# Designing a minibinder for a Mut7-C RNAse domain protein

The target is a Mut7-C RNAse domain-containing protein from Actinomycetota.

Target sequence: MTSSEPCFIADRMLGRLARYLRLMGYDVSYPPSTSDAHLIAMARAEGRVLLTRDHGISLREGPRAGAPVVIEIRSSQILHQLRQLVQEGWVTRFLEPRCPVCNARLKAMEEWEARHLLPPYTLATQESFNFCRSCNCVLWEGSHWKDFRARIAHALNPR

Starting binder: QSNKSQQDALSEIFPENPKIKIYLELYDQLDEIYDKSLGDPEALKEFERLEKEYDETFEEILKEEIDNQ

The two are predicted to dock like this:
Amino acid sequence: MTSSEPCFIADRMLGRLARYLRLMGYDVSYPPSTSDAHLIAMARAEGRVLLTRDHGISLREGPRAGAPVVIEIRSSQILHQLRQLVQEGWVTRFLEPRCPVCNARLKAMEEWEARHLLPPYTLATQESFNFCRSCNCVLWEGSHWKDFRARIAHALNPR
Amino acid sequence: QSNKSQQDALSEIFPENPKIKIYLELYDQLDEIYDKSLGDPEALKEFERLEKEYDETFEEILKEEIDNQ
């Protein structure tokens, strides 16, 4: 990718990976109850990299013109999945997070809105309030979220 | 119930971990006692106990989800 981050589509077995990638800021489509043929067609039509645990999809879509890019995710462990994507050059940095539920870009919540909607402990102790209009929910990134991100960053680039 | 989905981002990442329920319950208890803890020594002790449990539950979740293979 020369000027933009890749967009992904994940098969049904990779819902957890899709949520992690969305919180890392990547555009990940995660369609429910979609056949392999439909996933492949959607990947191709939308220019998305297909993430799959299905070796058979990888074999059928091998290197040929017009085929979508397919990544076979080899591990069931989330950190190994993320590490694979980092090592293969697909995930290179943390971006502004997307909603883990619906993939929409989050909107920063104004202070007056947060003060109006959130309880006192949350307001006193948390930072970075974000709103997903599609899900109609508030997400915040507290000290535990910062620690989580630091652990992911360390795991993906161990020294 | 347009604003009921007020959530820590972590609960959306680990929805399958059974300790997420405990984690969210501890957060709710912290929220409930916070204002009182600013002026009542007994409430402050309970707040500090809950905060320790909250942090420990987080660490257990991370061990299970990230540090373990």
């Amino acid at each position: 990718m020369t000027s933009s981050e890749p967009c992904f589509i994940a098969d049904r077995m990779l819902g957890r990976l899709a949520r992690y990638l969305r919180l890392m800021g990547y555009d990940v489509s995660y369609p429910p109850s979609t056949s392999d043929a439909h996933l492949i067609a959607m990947a191709r039509a939308e220019g998305r990299v297909l993430l799959t645990r299905d070796h058979g999809i990888s074999l059928r879509e091998g290197p040929r013109a017009g085929a979508p890019v397919v990544i076979e995710i080899r591990s069931s462990q989330i950190l190994h999945q993320l590490r694979q994507l980092v090592q293969e050059g697909w995930v290179t940095r943390f971006l502004e997070p997307r909603c883990p539920v619906c993939n929409a870009r989050l909107k920063a919540m104004e202070e007056w809105e947060a003060r109006h909607l959130l309880p006192p402990y949350t307001l006193a102790t948390q930072e970075s309030f974000n709103f997903c209009r599609s899900c109609n929910c508030v997400l915040w990134e507290g000290s535990h979220w910062k620690d989580f991100r630091a652990r992911i960053a360390h795991a993906l680039n161990p020294r | 119930q347009s604003n009921k989905s007020q959530q820590d981002a972590l609960s959306e990442i680990f929805p399958e971990n059974p300790k997420i329920k405990i984690y969210l319950e501890l957060y709710d208890q912290l929220d409930e006692i916070y204002d009182k803890s600013l002026g009542d020594p007994e409430a402050l002790k309970e707040f500090e106990r809950l905060e320790k449990e909250y942090d420990e539950t987080f660490e257990e979740i991370l061990k299970e989800e990230i540090d373990n293979q």

All structures and outcomes here are computed predictions, and none has been checked by experiment.

1. True or false: would A9I/D31N favor binding relative to the template, the best design so far? In the starting binder, Ala9 touches target Trp145 and shares a backbone hydrogen bond with Trp140, while Asp31 rests against target Pro119 and Tyr121. False: predicted binding is about the same, so the template stays. Ile9 instead meets target Pro100 and Leu139, and Asn31 adds a hydrogen bond to the target's Tyr121 backbone. These gains may simply offset what Ala9 offered.

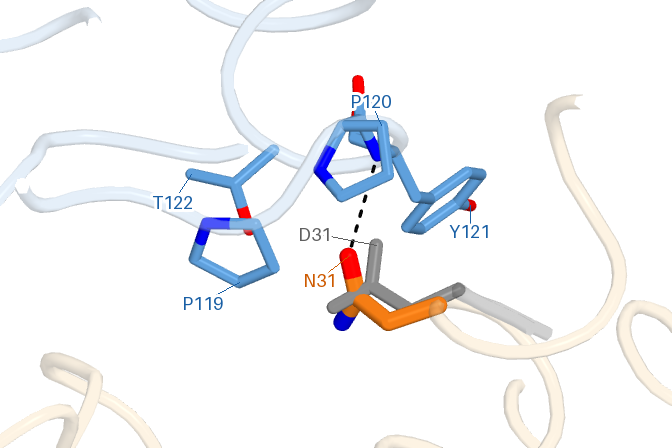
D31N beside target Pro119, Tyr121 and Thr122, with the old side chain gray, the new one orange and target residues blue. The close-ups each come from a single predicted structure, whose polar contacts are dashed; the description keeps to bonds found in a majority of the models.

2. Would Q6H/Y23I/D31L/D35N be worth keeping? Binder Gln6 hydrogen-bonds to the target's Leu117 backbone and Tyr23 to target His144, while Asp31 and Asp35 lie along the target's Pro119 to Tyr121 stretch. No, predicted binding declines sharply. The variant cannot be placed reliably on the target. Isoleucine cannot make tyrosine's side-chain hydrogen bond, but any of the replacements could be responsible.

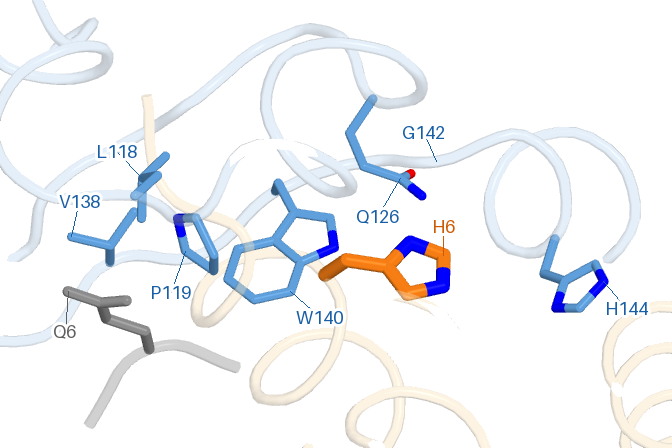
Q6H, laid onto the earlier pose, near target Leu118, Val138 and Trp140.

3. Does the binder attach better after L30W? Leu30, in its second helix, leans against target Tyr121. No, it is predicted to attach far less well. No dependable pose emerges, though a plausible reading is that tryptophan's double ring is too bulky for the space beside Tyr121.

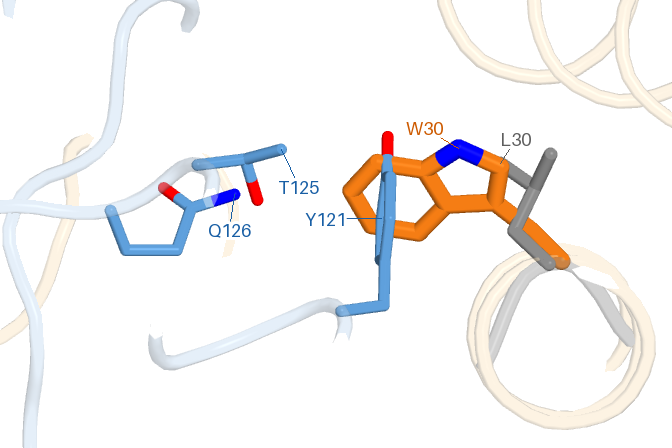
L30W, laid onto the earlier pose, with target Tyr121, Thr125 and Gln126.

4. Could N3P/I13L cost the binder some of its grip? Asn3, in its opening loop, only grazes target Asn136, while Ile13, in its first helix, nestles among target Tyr20, Leu23, Trp145 and Phe148. Yes, the modelled grip loosens. The pose is too uncertain to show why. Proline restricts the backbone and leucine branches differently from isoleucine, and this round cannot separate those effects.

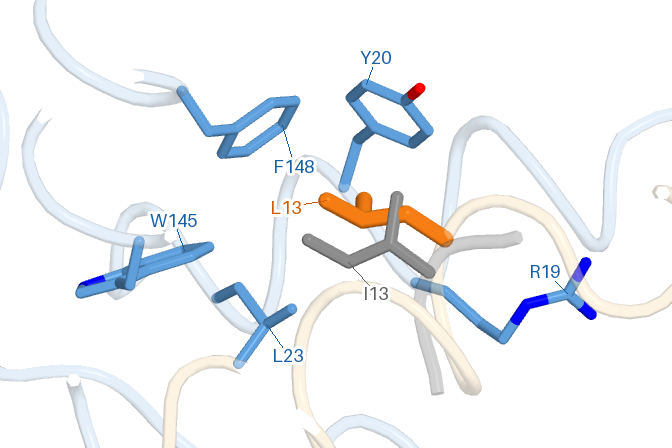
I13L, overlaid on the earlier pose, among target Tyr20, Leu23, Trp145 and Phe148.

5. Is it true that Y54T/E65Q would favor binding? In the binder's third helix, Tyr54 touches target His144 and Glu65 forms a salt bridge with target Arg16. No, the pair is predicted to disfavor binding strongly. New contacts cannot be read with confidence. Losing an aromatic ring, a negative charge or both could account for the drop.

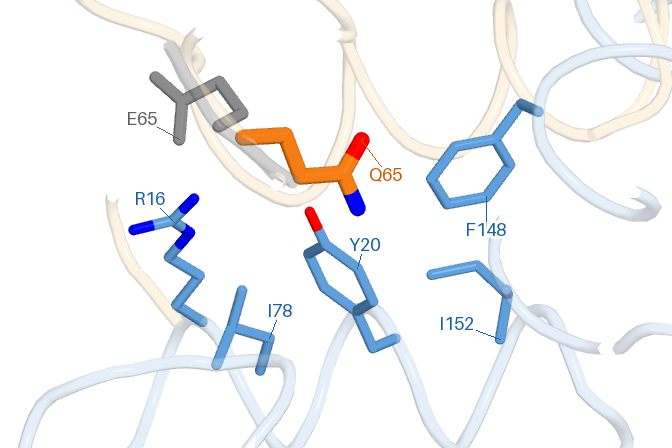
E65Q, laid onto the earlier pose, near target Arg16, Tyr20 and Phe148.

6. If D8P/L10F/E12R/E65I were adopted, would binding benefit? Binder Asp8 touches target Trp140, and Leu10 touches target Phe148. Glu12 meets target Pro100 and Arg19, and Glu65 pairs with target Arg16. No, computed binding falls steeply. There is no trustworthy pose and there are several suspects, including a proline in the first helix, a reversed charge near a target arginine and the removal of a salt bridge.

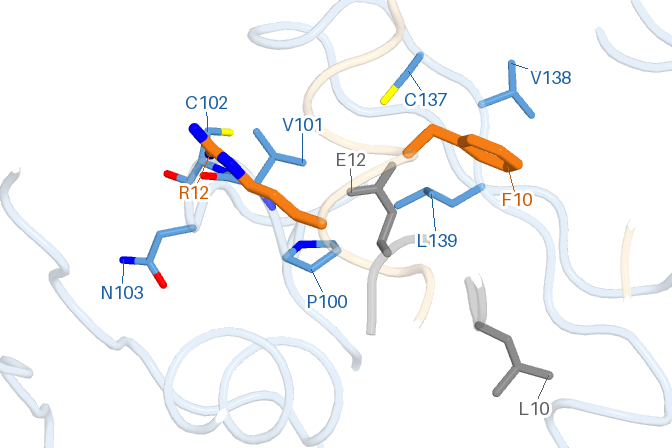
L10F and E12R, overlaid on the earlier pose, with target Pro100, Val101 and Leu139.

7. Does S5T help the binder attach? Ser5, in the opening loop, pairs its backbone with that of target Val138. No, predicted attachment is about as before, and the replacement is not kept. Thr5 makes the same hydrogen bond, while binder Gln6 loses its bond to target Leu117. A contact made through the backbone probably depends little on an extra side-chain methyl group.

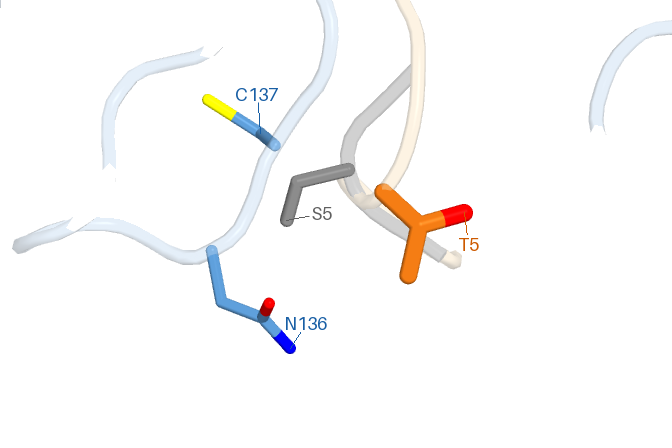
S5T beside target Asn136 and Cys137.

8. Could D8I/D31S loosen the binder's hold? Asp8 lies against target Trp140, and Asp31 against target Pro119 and Tyr121. No, the predicted hold is much the same, and the starting design remains the template. Ile8 finds no consistent partner and Ser31 only brushes the target, which suggests that neither aspartate is essential. Nearby, binder Gln6 takes over Ser5's backbone bond to target Val138.

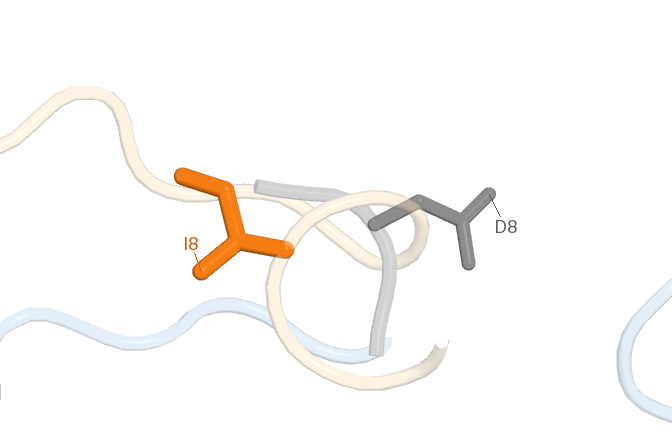
D8I, with the old binder laid onto the new pose and no target residue close enough to draw.

9. True or false: would A9I/I13L/D31N/F58W favor binding? Binder Ala9 meets target Trp140 and Trp145, and Ile13 sits among target Tyr20, Leu23, Trp145 and Phe148. Asp31 touches target Pro119 and Tyr121, and Phe58 touches target His144 and Asp147. True: predicted binding improves greatly, and this variant becomes the template. The binder shifts position, with Ile9 against target Pro100, Leu139 and Trp145. Leu13 keeps its hydrophobic neighbors while its backbone hydrogen-bonds to target Arg16 and Tyr20. Asn31 bonds to target Tyr121 and Thr122, and Trp58 to the target's His144 backbone. Since A9I/D31N alone changed little, the gain seems to need at least one of the other replacements, perhaps working with that pair to reseat the binder.

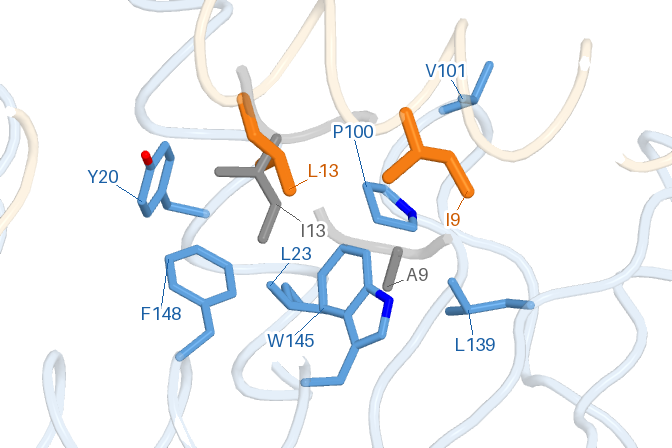
I13L and A9I with target Tyr20, Leu23, Pro100, Leu139, Trp145 and Phe148.

10. Would E65M be worth adding to the new template? Binder Glu65 still forms a salt bridge with target Arg16. No, predicted binding declines sharply, and the binder's placement becomes uncertain. Methionine is long but uncharged, so this lone replacement suggests that the negative charge matters here. That also fits the losses in the rounds containing Gln65 and Ile65.

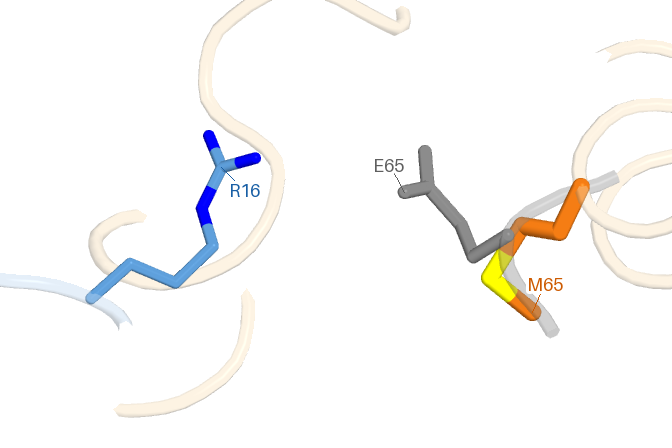
E65M beside target Arg16.

11. Does the binder attach better with F14I/N31H/Y54L/D55E? Phe14 touches target Phe148, and Asn31 hydrogen-bonds to target Tyr121 and Thr122. Tyr54 lies against target Tyr121 and His144, and Asp55 bonds to that same histidine. No, modelled attachment is far weaker. Without a reliable pose the cause stays open, though removing aromatic rings while reshaping hydrogen-bonding side chains may disturb too much at once.

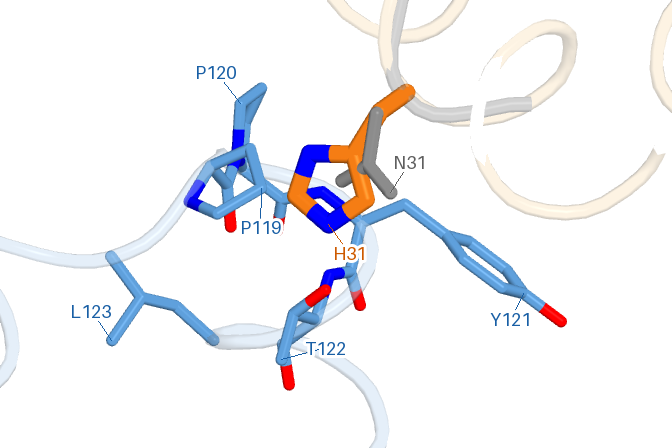
N31H, laid onto the earlier pose, near target Pro119, Tyr121 and Thr122.

12. Might S5E/Y23W/Y34H/L62K cost some grip? Binder Ser5 now touches target Cys137, and Tyr23 bonds to target His144. Tyr34 covers target Pro120, Tyr121 and Ala124, and Leu62 meets target Asp147, Phe148 and Arg151. Yes, the predicted grip loosens greatly, leaving no clear pose. Lysine may be unwelcome beside the target's hydrophobic Phe148 and positive Arg151, but its effect is not isolated.

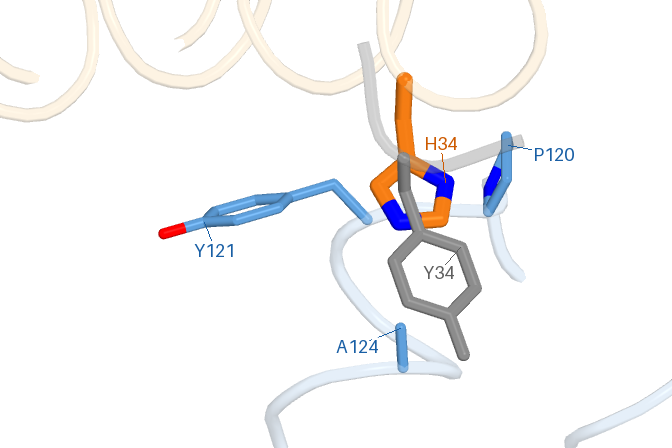
Y34H with target Pro120, Tyr121 and Ala124.

13. Is it true that L30P/E65Q would favor binding? Binder Leu30 rests on target Tyr121, and Glu65 pairs with target Arg16. No, the pair strongly disfavors predicted binding. The new contacts are uncertain, and either replacement could be at fault: proline tends to break a helix, and glutamine lacks the charge for a salt bridge.

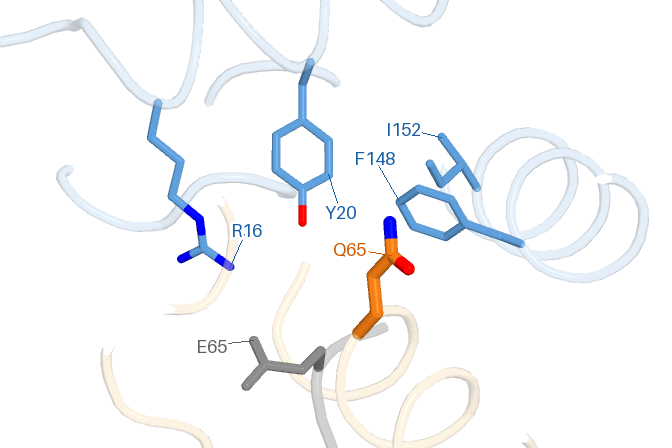
E65Q, overlaid on the earlier pose, with target Arg16, Tyr20, Phe148 and Ile152.

14. If S5T/W58F were adopted, would it be worth keeping? Binder Ser5 touches target Cys137, while Trp58 lies against target His144 and Phe148 and bonds to the histidine's backbone. Yes, predicted binding improves, and both replacements enter the template. Thr5 now touches target Trp140, and the restored Phe58 simply rests on target His144. Binder Lys4 gains backbone hydrogen bonds with target Asn136 and Val138, although Glu12 loses a salt bridge with target Arg19. Better pairing along the target's strand may explain the gain, but neither replacement can claim it alone.

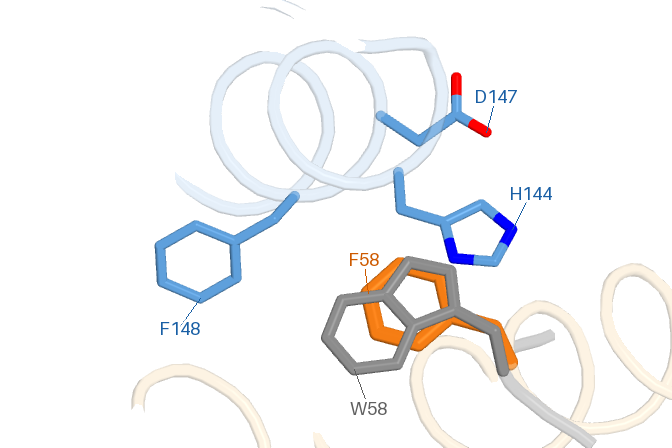
W58F beside target His144, Asp147 and Phe148.

15. Does the binder attach better after L13I, which restores the starting residue? Leu13 sits among target Tyr20, Leu23 and Phe148, with its backbone bonded to target Arg16 and Tyr20. No, it is predicted to attach less well, so leucine stays. Ile13 keeps those contacts and adds target Trp145, so its own contacts do not explain the result. However, binder Ile9 parts from target Leu23, and Leu10 from target Phe148. Isoleucine's branch close to the backbone may unsettle these neighbors.

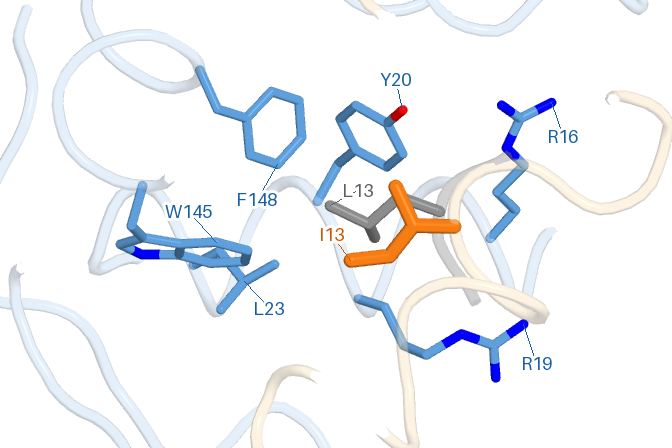
L13I among target Arg16, Tyr20, Leu23, Trp145 and Phe148.

16. Could N3P by itself cost the binder some grip? Asn3 makes only glancing contact with target Leu117 and Asn136. No, the modelled grip tightens, and proline joins the template. Pro3 settles against target Leu117, Asn136 and Val138, and the backbone of binder Ser2 gains a hydrogen bond to target Asn136. The ring probably adds nonpolar surface while steadying the loop. Pro3 and Leu13 together fared worse in round 4, so their value appears to depend on the other replacements now present.

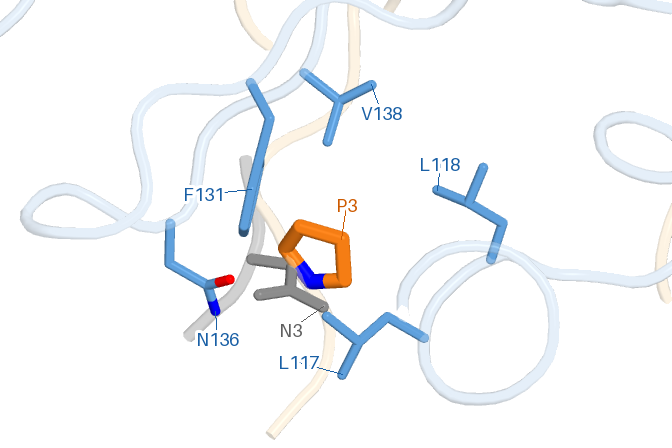
N3P with target Leu117, Phe131, Asn136 and Val138.

17. True or false: would I9D/L10W favor binding? Binder Ile9 is surrounded by target Leu23, Pro100, Cys137 and Leu139, and Leu10 touches target Trp145 and Phe148. False: predicted binding is far worse. The pose moves, with Asp9 forming a salt bridge to target Arg19 and Trp10 meeting target His144, while binder Gln6 loses its hold on target Trp140. The new salt bridge apparently cannot make up for the hydrophobic contacts that both positions give up.

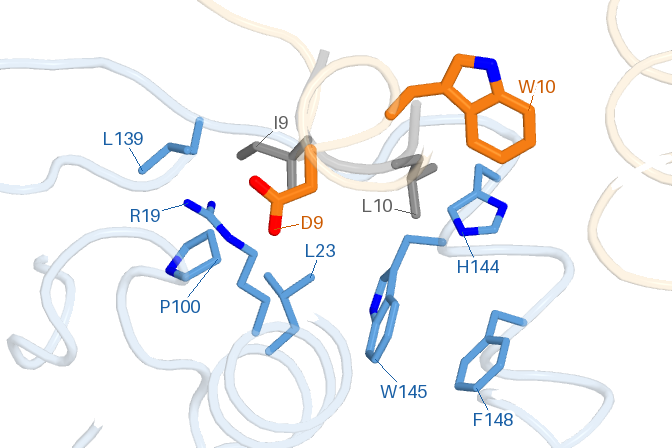
I9D and L10W with target Arg19, Leu23, His144, Trp145 and Phe148.

18. Would Q6L/I9F/F58G/D67E be worth adopting? Binder Gln6 hydrogen-bonds to the backbone of target Val138 and Trp140, and Ile9 fills the patch around target Leu23 and Leu139. Phe58 rests on target His144, and Asp67 pairs with target Arg151. No, predicted binding declines, and the template stays. Leu6 and Phe9 both find hydrophobic partners, and Glu67 keeps the salt bridge. But Gly58 scarcely reaches target His144, and binder Lys4 loses its backbone bond to target Val138. Those losses, or the missing amide of Gln6, may outweigh the new contacts.

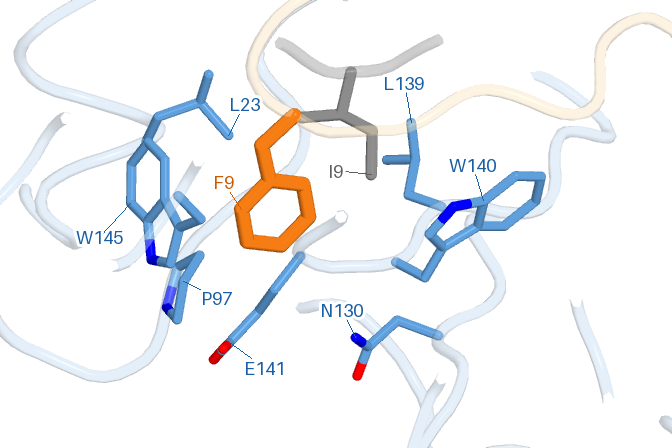
I9F, with the old binder laid onto the new pose, near target Leu23, Pro97, Leu139, Trp140 and Trp145.

The best design overall comes from round 16 and carries N3P/S5T/A9I/I13L/D31N. It is predicted to bind far better than the starting design, and its interface is modelled with confidence.

Final binder: QSPKTQQDILSELFPENPKIKIYLELYDQLNEIYDKSLGDPEALKEFERLEKEYDETFEEILKEEIDNQ

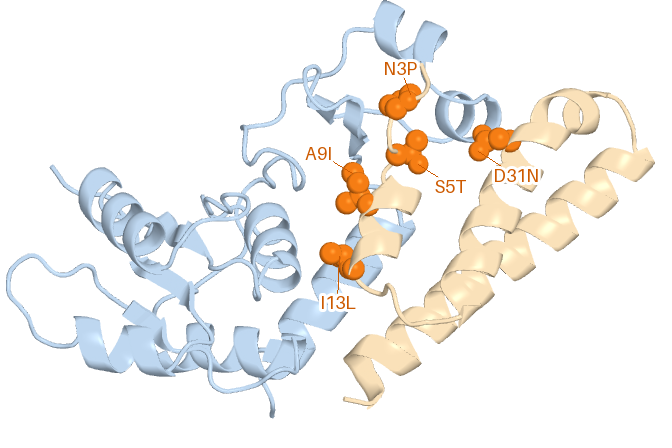
The whole final complex, with the target pale blue, the binder pale orange and side chains that differ from the start as orange spheres.

So what does this target want from a binder? At the N-terminus, the predictions favor a chain that pairs with the target's Asn136 to Val138 strand through the backbones of binder Lys4 and Gln6. Proline at position 3 helps in this setting, and binder Thr5 and Gln6 lie against target Trp140.

Along the first helix, they favor medium-sized aliphatic side chains. Binder Ile9, Leu10 and Leu13 cover the hydrophobic surface formed by target Tyr20, Leu23, Pro100, Leu139, Trp145 and Phe148. Shape counts too, since leucine beats isoleucine at position 13 in a direct comparison.

Around target Tyr121, the favored design uses Leu30, Tyr34 and Phe47 for nonpolar contact and the small amide of Asn31 to reach the target's backbone. Binder Tyr23, Tyr54, Asp55 and Phe58 surround target His144 with rings and hydrogen bonds. Binder Leu62 and Ile66 cover target Phe148, while acidic Glu59 and Asp67 pair with target Arg151. Most of these roles are inferred from contacts and were never tested singly. The predictions also favor keeping binder Glu65, although its salt bridge with target Arg16 is absent from the final model.

The clearest things to avoid are tryptophan at binder position 30 and methionine at 65, each of which causes a large predicted loss alone. Combined replacements give less certain warnings against charges at positions 9 and 62, large rings at 10, proline within the helices and removing the aromatic side chains around target His144.